Interviewer: The target is the twitching motility protein PilT from Eubacteriales, possibly just one domain: MIHVIMGLKGSGKTKKLIDAINGAVAEAHGDVVCIEYGRKLTYDLSYKVRLVDSQEYGISGSEMLKGFLSGLHAGNFDITNVFIDNLYKTIGTDLAAAEDFVAWCAKFAADNKMEITITISEDPAKASDGMKQYL

The starting binder is a nanobody: DVQLVESGGGLVQAGGSLGLSCAASGTDDEFNFMGWYRQAPGKQREMVATSLGEDLGLYADSAKGRFTISRDNAKNTVYLQMNSLKPEDTAVYYCNYLEFSRKKGSGPYWGQGTQVTVSS

Co-folded model of the target and the binder:
Amino acid sequence: MIHVIMGLKGSGKTKKLIDAINGAVAEAHGDVVCIEYGRKLTYDLSYKVRLVDSQEYGISGSEMLKGFLSGLHAGNFDITNVFIDNLYKTIGTDLAAAEDFVAWCAKFAADNKMEITITISEDPAKASDGMKQYL
Amino acid sequence: DVQLVESGGGLVQAGGSLGLSCAASGTDDEFNFMGWYRQAPGKQREMVATSLGEDLGLYADSAKGRFTISRDNAKNTVYLQMNSLKPEDTAVYYCNYLEFSRKKGSGPYWGQGTQVTVSS
Repeated sequence: MIHVIMGLKGSGKTKKLIDAINGAVAEAHGDVVCIEYGRKLTYDLSYKVRLVDSQEYGISGSEMLKGFLSGLHAGNFDITNVFIDNLYKTIGTDLAAAEDFVAWCAKFAADNKMEITITISEDPAKASDGMKQYL
Repeated sequence: DVQLVESGGGLVQAGGSLGLSCAASGTDDEFNFMGWYRQAPGKQREMVATSLGEDLGLYADSAKGRFTISRDNAKNTVYLQMNSLKPEDTAVYYCNYLEFSRKKGSGPYWGQGTQVTVSS
């Protein structure tokens, strides 16, 4: 299953993300991974969350991020929940490209029985019909 | 503490090949990725290739088709075979060890770097 949180700065997007992560940790049947840009969430999250800083590891662009997610799953890592904060910082600000990435994640999550939550710093009114199904 | 020892760098003519290796020691049984990054003068460090397992690698566009990453888990060693080298591949190449620890603040770990110089 995939969930998308869209919103501009000040929309409450970060609070929704933190609440969702903490909820997933509380229900933890497996491991929870959060991919962020810059180490901004370290002090807001449970120590049980595995934090990955995409800036520090040089993860950039949609194809590289897809490969990284595939590697996480393939590593026999019992990951049930993945959170991707601020997608635009990692793959760029092209909404169409972000929507393509989200569609890929929807299939990836379904195929691998994972939950993926993505935040996008964008006006939700701009979302295509395809994207709106994940909001 | 994880320690990384890189080797295999050097001077090579354009079109040539080099093989890099990096042995990791002091590791736990934690899930991890190993990979190669590079930094050319005046540029930011960039990922070149990351081993996602013994048979699976992630490659930067600049490396696809020319470089092959491989890993020997028994030796805890990652390899980068670089073929068809170009002057723009000139950089210090760094080994990276990314550990997915449940402890905050673990890793990443970096090697000291090995110089690769490709002459035209």

Where is the site?

Designer: It spans helical target residues, including Tyr57, Met64, Phe68 and Leu72, a strand around Arg50, and nearby loops. The starting nanobody has no reliable placement on the target. Numbering is sequential along each chain, and all mutations are in the binder. Every structure and binding change here comes from computation, with no measurement to confirm it.

Interviewer: What does Phe100Leu+Lys104Arg do in CDR3?

Designer: It ranks better and becomes the running best. The binder now has a defined pose, with Leu100 grazing target Arg50, Val52 and Leu72, and Arg104 making no lasting contact. Such sparse contacts don't explain the gain.

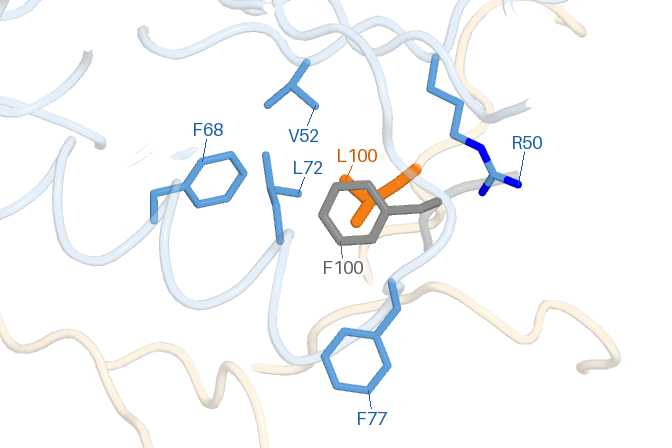
Phe100Leu near target Arg50, Val52 and Leu72, with the old side chain gray, the new one orange and target residues blue. Dashes in these pictures mark polar contacts in a single prediction; the description keeps to bonds found in a majority of the models.

Interviewer: And Leu52Phe+Glu99Asp+Gly105Tyr?

Designer: Predicted affinity is much higher, so all three are kept. In CDR2, Leu52 lay against target Phe68 and Gly71; Phe52 covers Met64, Gly67 and Phe68. Gly105 had no stable partner, whereas Tyr105 rests on target Arg39 and Thr42 and hydrogen-bonds to the latter. Position 99 stays unengaged. The two rings plausibly help by burying more surface, though their shares can't be separated.

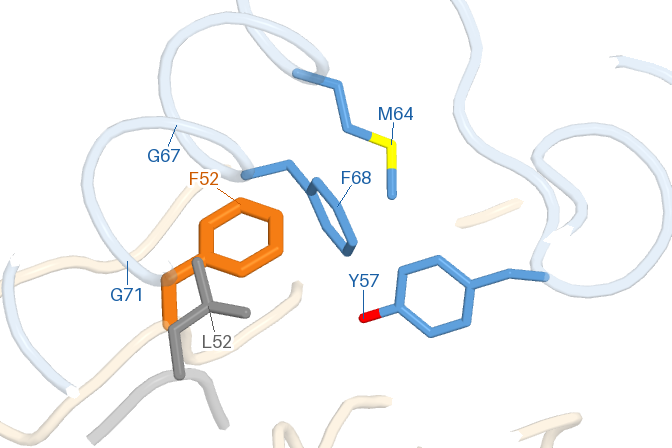
Leu52Phe beside target Met64, Gly67, Phe68 and Gly71.

Interviewer: How does Ser101Asp fare?

Designer: It ranks worse and is dropped. Ser101 only brushed target Arg50, while Asp101 forms a backbone hydrogen bond with it. An acid near arginine looks attractive, but no salt bridge appears, and the contacts leave the loss unexplained.

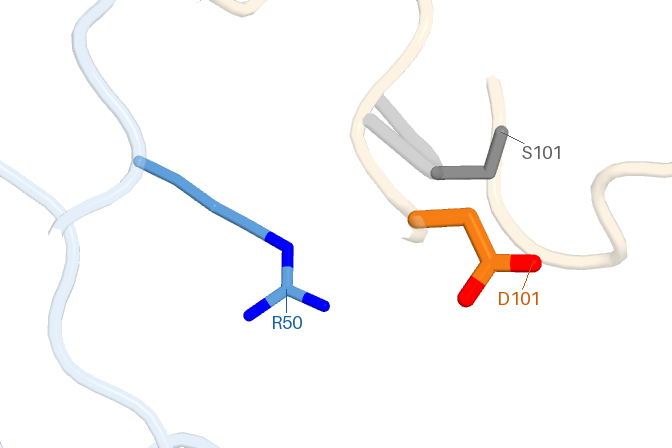
Ser101Asp beside target Arg50.

Interviewer: What about Leu98Arg+Tyr105Arg+Ser106Thr?

Designer: That is predicted to be very damaging, and the pose becomes uncertain. Leu98 sat against target Tyr57 and Phe68, Tyr105 against Arg39 and Thr42, and Ser106 hydrogen-bonded to the target's Leu51 backbone. Burying a charge at 98, or putting another arginine beside target Arg39, could each be costly.

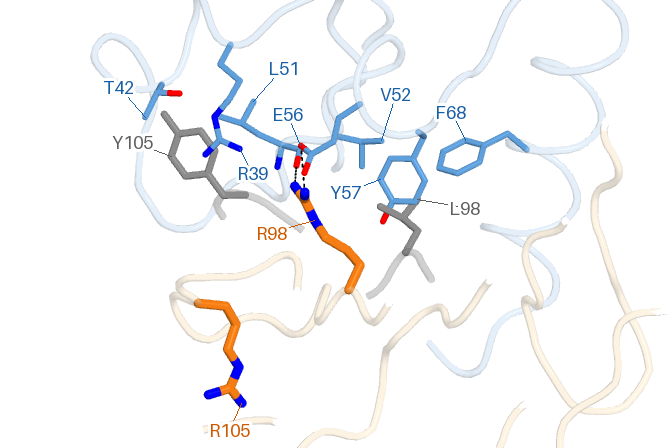
Leu98Arg and Tyr105Arg with target Arg39, Thr42, Tyr57 and Phe68.

Interviewer: What happens with Lys103Ser?

Designer: Predicted affinity is much lower. Both lysine and serine only skim target Arg50, so the contacts offer no explanation for a loss this large.

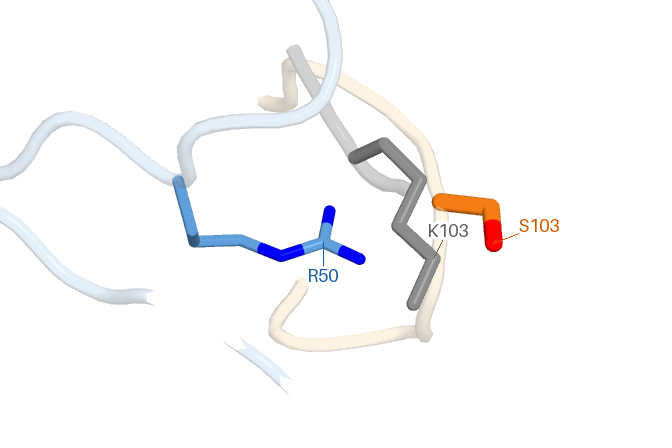
Lys103Ser near target Arg50, with the old binder overlaid on the new pose.

Interviewer: And Phe33Glu, in CDR1?

Designer: It ranks far worse, with no dependable pose. Phe33 covered target Phe68, Gly71 and Leu72. That nonpolar patch probably offers a carboxylate nothing to replace the water it would shed.

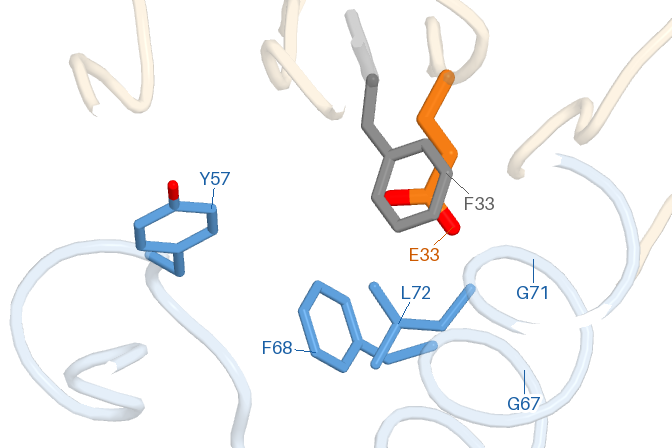
Phe33Glu facing target Phe68, Gly71 and Leu72.

Interviewer: What comes of Leu56Ser+Leu58Met+Leu98Ile?

Designer: It is expected to reduce affinity sharply, and the binder can't be placed with confidence. Leu56 touched target Ser70, Leu58 touched Glu63 and Met64, and Leu98 met Tyr57 and Phe68. Three packing residues change size or shape together, so none can be blamed alone.

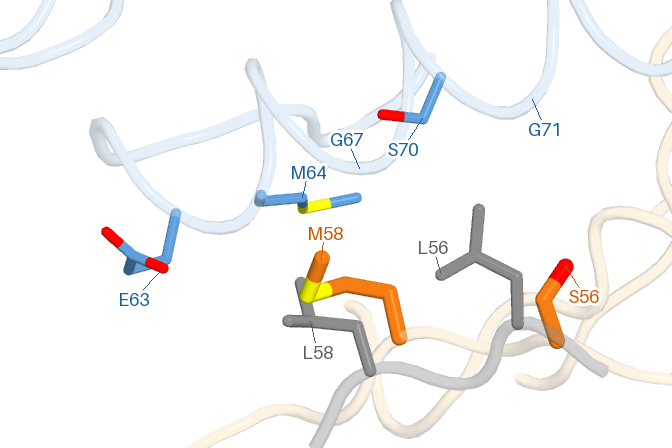
Leu58Met and Leu56Ser near target Glu63, Met64 and Ser70.

Interviewer: How about Phe52Ser?

Designer: It is predicted to be very harmful. Ser52 touches target Gly71 and hydrogen-bonds to its backbone, but gives up the ring's contacts with Met64, Gly67 and Phe68. Binder Arg102 also comes close to the like-charged target Arg50. A hydrogen bond seems a poor trade for that nonpolar cover.

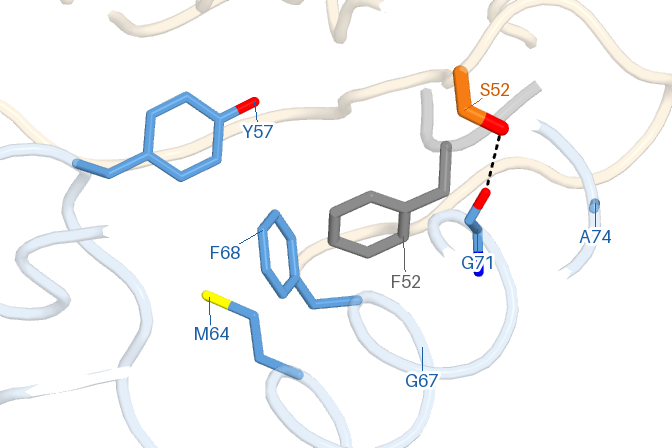
Phe52Ser with target Met64, Gly67, Phe68 and Gly71.

Interviewer: And Phe52Ile?

Designer: This ranks far worse too. Ile52 reaches only target Gly71, while binder Leu58 trades target Glu63 for Gly67 and Phe68. Being hydrophobic is apparently not enough; a flat ring may fit better over the helix where glycine leaves room.

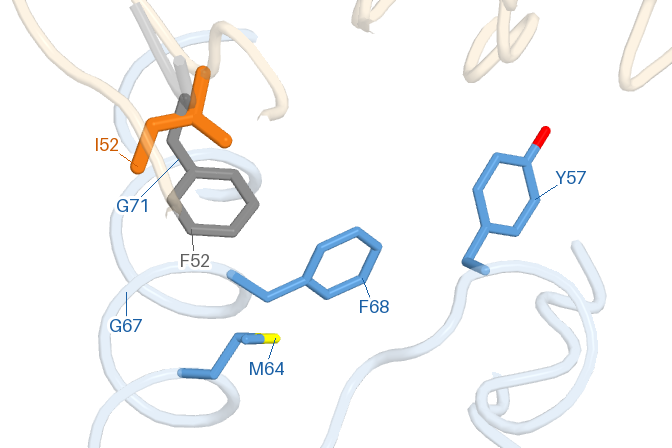
Phe52Ile with target Met64, Gly67, Phe68 and Gly71.

Interviewer: What does Phe33Leu+Lys103Pro+Arg104Ser give?

Designer: Predicted affinity is lower, and the pose moves. Leu33 meets target Tyr57 and Phe68, losing Gly71 and Leu72, and Pro103 settles on target Tyr47 and Leu51. In the running best, Arg104 lies on target Tyr47 and hydrogen-bonds to the backbone of Thr42, Leu45 and Ser46; Ser104 just grazes Thr42 and Leu51. The new packing may not repay these losses.

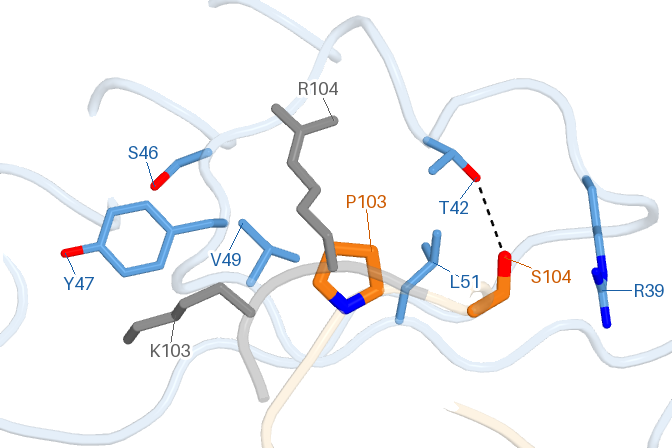
Arg104Ser and Lys103Pro near target Thr42, Tyr47 and Leu51, with the old binder overlaid on the new pose.

Interviewer: What about Leu98Gln?

Designer: It is expected to reduce affinity greatly. Gln98 keeps target Tyr57 but loses Phe68, and binder Phe52 slips off target Met64. A polar amide probably suits this aromatic patch less well than leucine does.

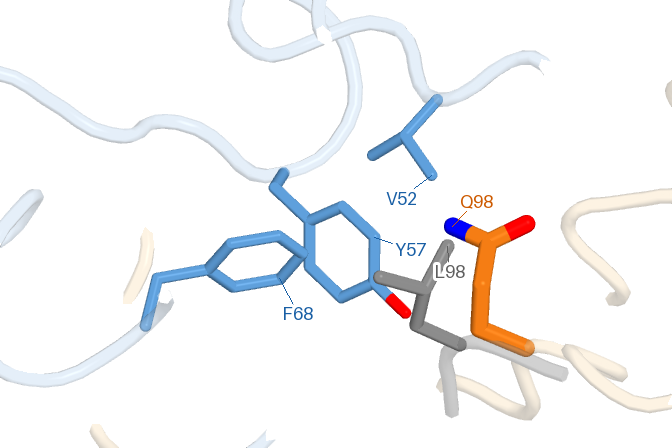
Leu98Gln beside target Val52, Tyr57 and Phe68.

Interviewer: And Phe52Gly+Leu58Phe?

Designer: The pair ranks far worse, leaving the pose unresolved. Glycine removes the ring from target Met64, Gly67 and Phe68, and a ring at 58, where leucine met target Glu63 and Met64, doesn't appear to compensate.

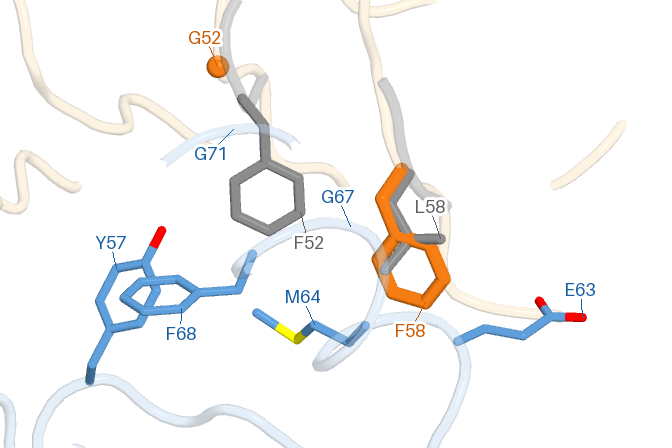
Phe52Gly and Leu58Phe near target Glu63, Met64 and Phe68, with the variant overlaid on the earlier pose.

Interviewer: How does Phe31Tyr+Phe52Val+Tyr105Gln do?

Designer: Predicted affinity is far lower, again without a trustworthy pose. Phe31, which lay on target Leu72, Gly75 and Asn76, gains a hydroxyl, while the rings at 52 and 105 disappear. The other replacements at 52 suggest valine contributes, but it isn't isolated here.

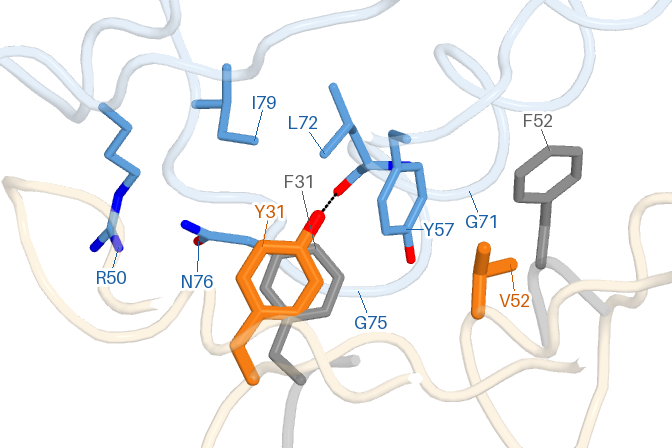
Phe31Tyr and Phe52Val with target Gly71, Leu72, Gly75 and Asn76.

Interviewer: What about Glu30Ser+Arg104Gln+Pro108Thr?

Designer: This is predicted to be advantageous and becomes the running best. Position 30 has no steady partner either way, and Thr108 lies on target Glu56 and Tyr57 as proline did. Gln104 keeps target Tyr47 without arginine's hydrogen bonds to the target backbone, so those seem dispensable. Binder Arg102 gains a backbone hydrogen bond to target Arg50, but no single mutation can take the credit.

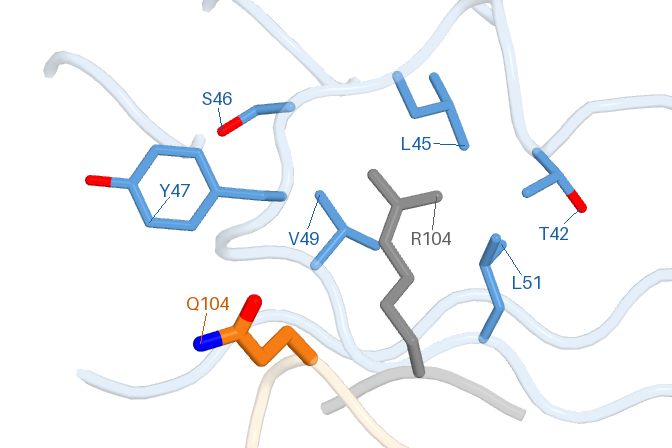
Arg104Gln near target Thr42, Leu45, Ser46 and Tyr47.

Interviewer: And Leu58Ile?

Designer: It is expected to enhance affinity and is carried forward. Leu58 was by now touching only target Met64; Ile58 reaches Glu63, Met64 and Gly67. Binder Leu56 adds target Gly67, and binder Lys64 forms a salt bridge with target Glu63, although binder Asp61 also nears that acid. Branching closer to the backbone may seat this side chain more snugly on the helix.

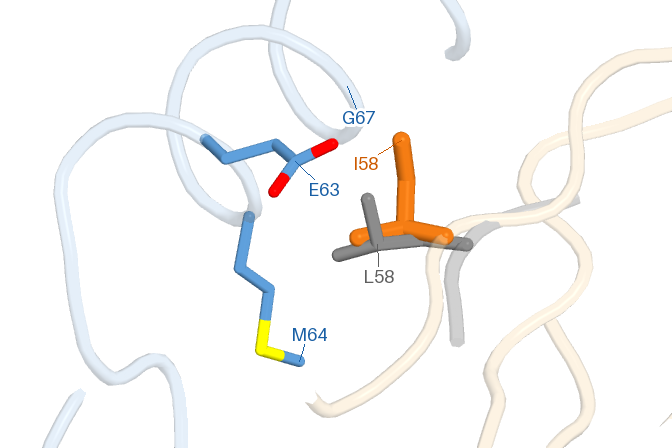
Leu58Ile against target Glu63, Met64 and Gly67.

Interviewer: What does Phe52Tyr+Asn96Ile do?

Designer: It ranks far worse. Tyr52 keeps target Met64, Gly67 and Phe68, and Ile96 touches target Tyr57 as asparagine did, so the contacts don't account for it. A buried hydroxyl could be costly, but either mutation may be responsible.

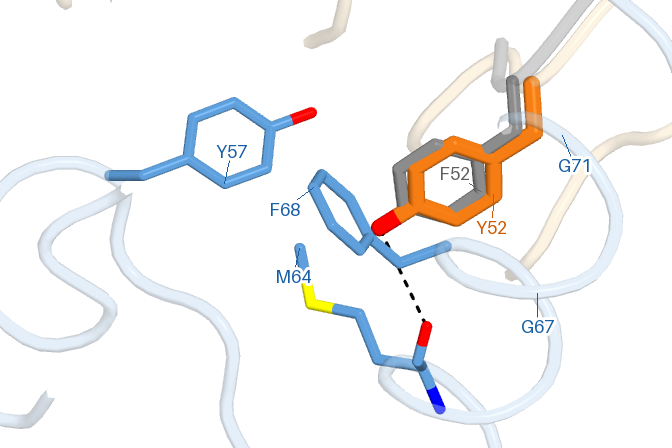
Phe52Tyr with target Met64, Gly67 and Phe68.

Interviewer: How about Phe52Ala+Leu56Thr+Lys103Ser?

Designer: That is predicted to be very damaging. Ala52 reaches only target Gly71, and Thr56 leaves target Gly67 and Ser70 to brush Ala74. Lys103 has a salt bridge with target Asp31 in the running best; Ser103 loses it and touches Tyr47. Reduced packing and the lost charge pair may both matter.

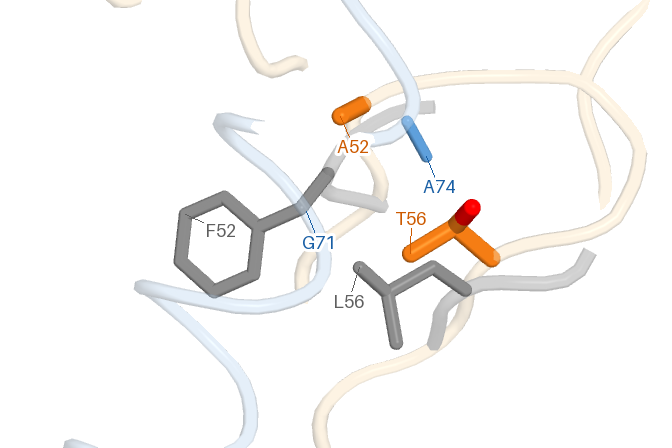
Phe52Ala and Leu56Thr near target Gly71 and Ala74, with the old binder overlaid on the new pose.

Interviewer: And Leu98Phe+Thr108Tyr?

Designer: Predicted affinity is much lower. Phe98 swaps target Phe68 for Val52 while keeping Tyr57, and Tyr108 retains target Glu56 and Tyr57. Binder Tyr37 loses its hydrogen bond to the target's Gly58 backbone, and binder Phe52 loses target Met64. The added bulk may push neighbours out of place.

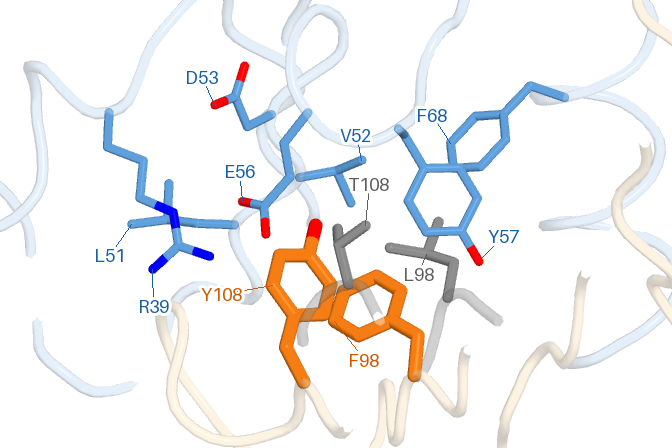
Leu98Phe and Thr108Tyr near target Val52, Glu56, Tyr57 and Phe68.

Interviewer: Which design is best overall?

Designer: The one completed by Leu58Ile, which ranks far better than the start and has a confidently predicted interface. It carries Glu30Ser+Leu52Phe+Leu58Ile+Glu99Asp+Phe100Leu+Lys104Gln+Gly105Tyr+Pro108Thr.

Its sequence is: DVQLVESGGGLVQAGGSLGLSCAASGTDDSFNFMGWYRQAPGKQREMVATSFGEDLGIYADSAKGRFTISRDNAKNTVYLQMNSLKPEDTAVYYCNYLDLSRKQYSGTYWGQGTQVTVSS

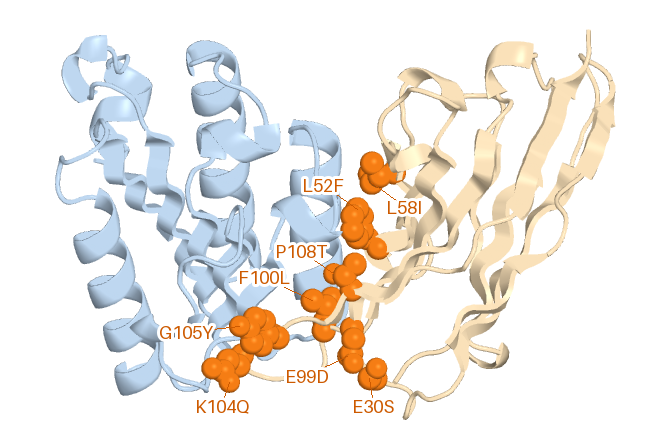
The final complex, with the target pale blue, the binder pale orange and side chains that differ from the start as orange spheres.

Interviewer: So what does this target want from a binder?

Designer: The predictions favor closely fitted nonpolar side chains over the target's surface from Tyr57 to Leu72. On the binder, that means phenylalanine at 33 and 52, leucine at 98 and isoleucine at 58, with Phe31 and Leu56 alongside.

In the modelled complex, binder Leu100, Gln104 and Ser106 make backbone hydrogen bonds along target Val49 to Leu51, and binder Tyr105 covers target Arg39 and Thr42. Lysine is favored at 103, where it can pair with target Asp31, and binder Lys64 pairs with target Glu63.

The predictions argue against charged or polar replacements at 33 and 98, aliphatic or small residues at 52, serine at 103 and aspartate at 101. Extra bulk around target Tyr57 also looks risky, though that rests on a paired change.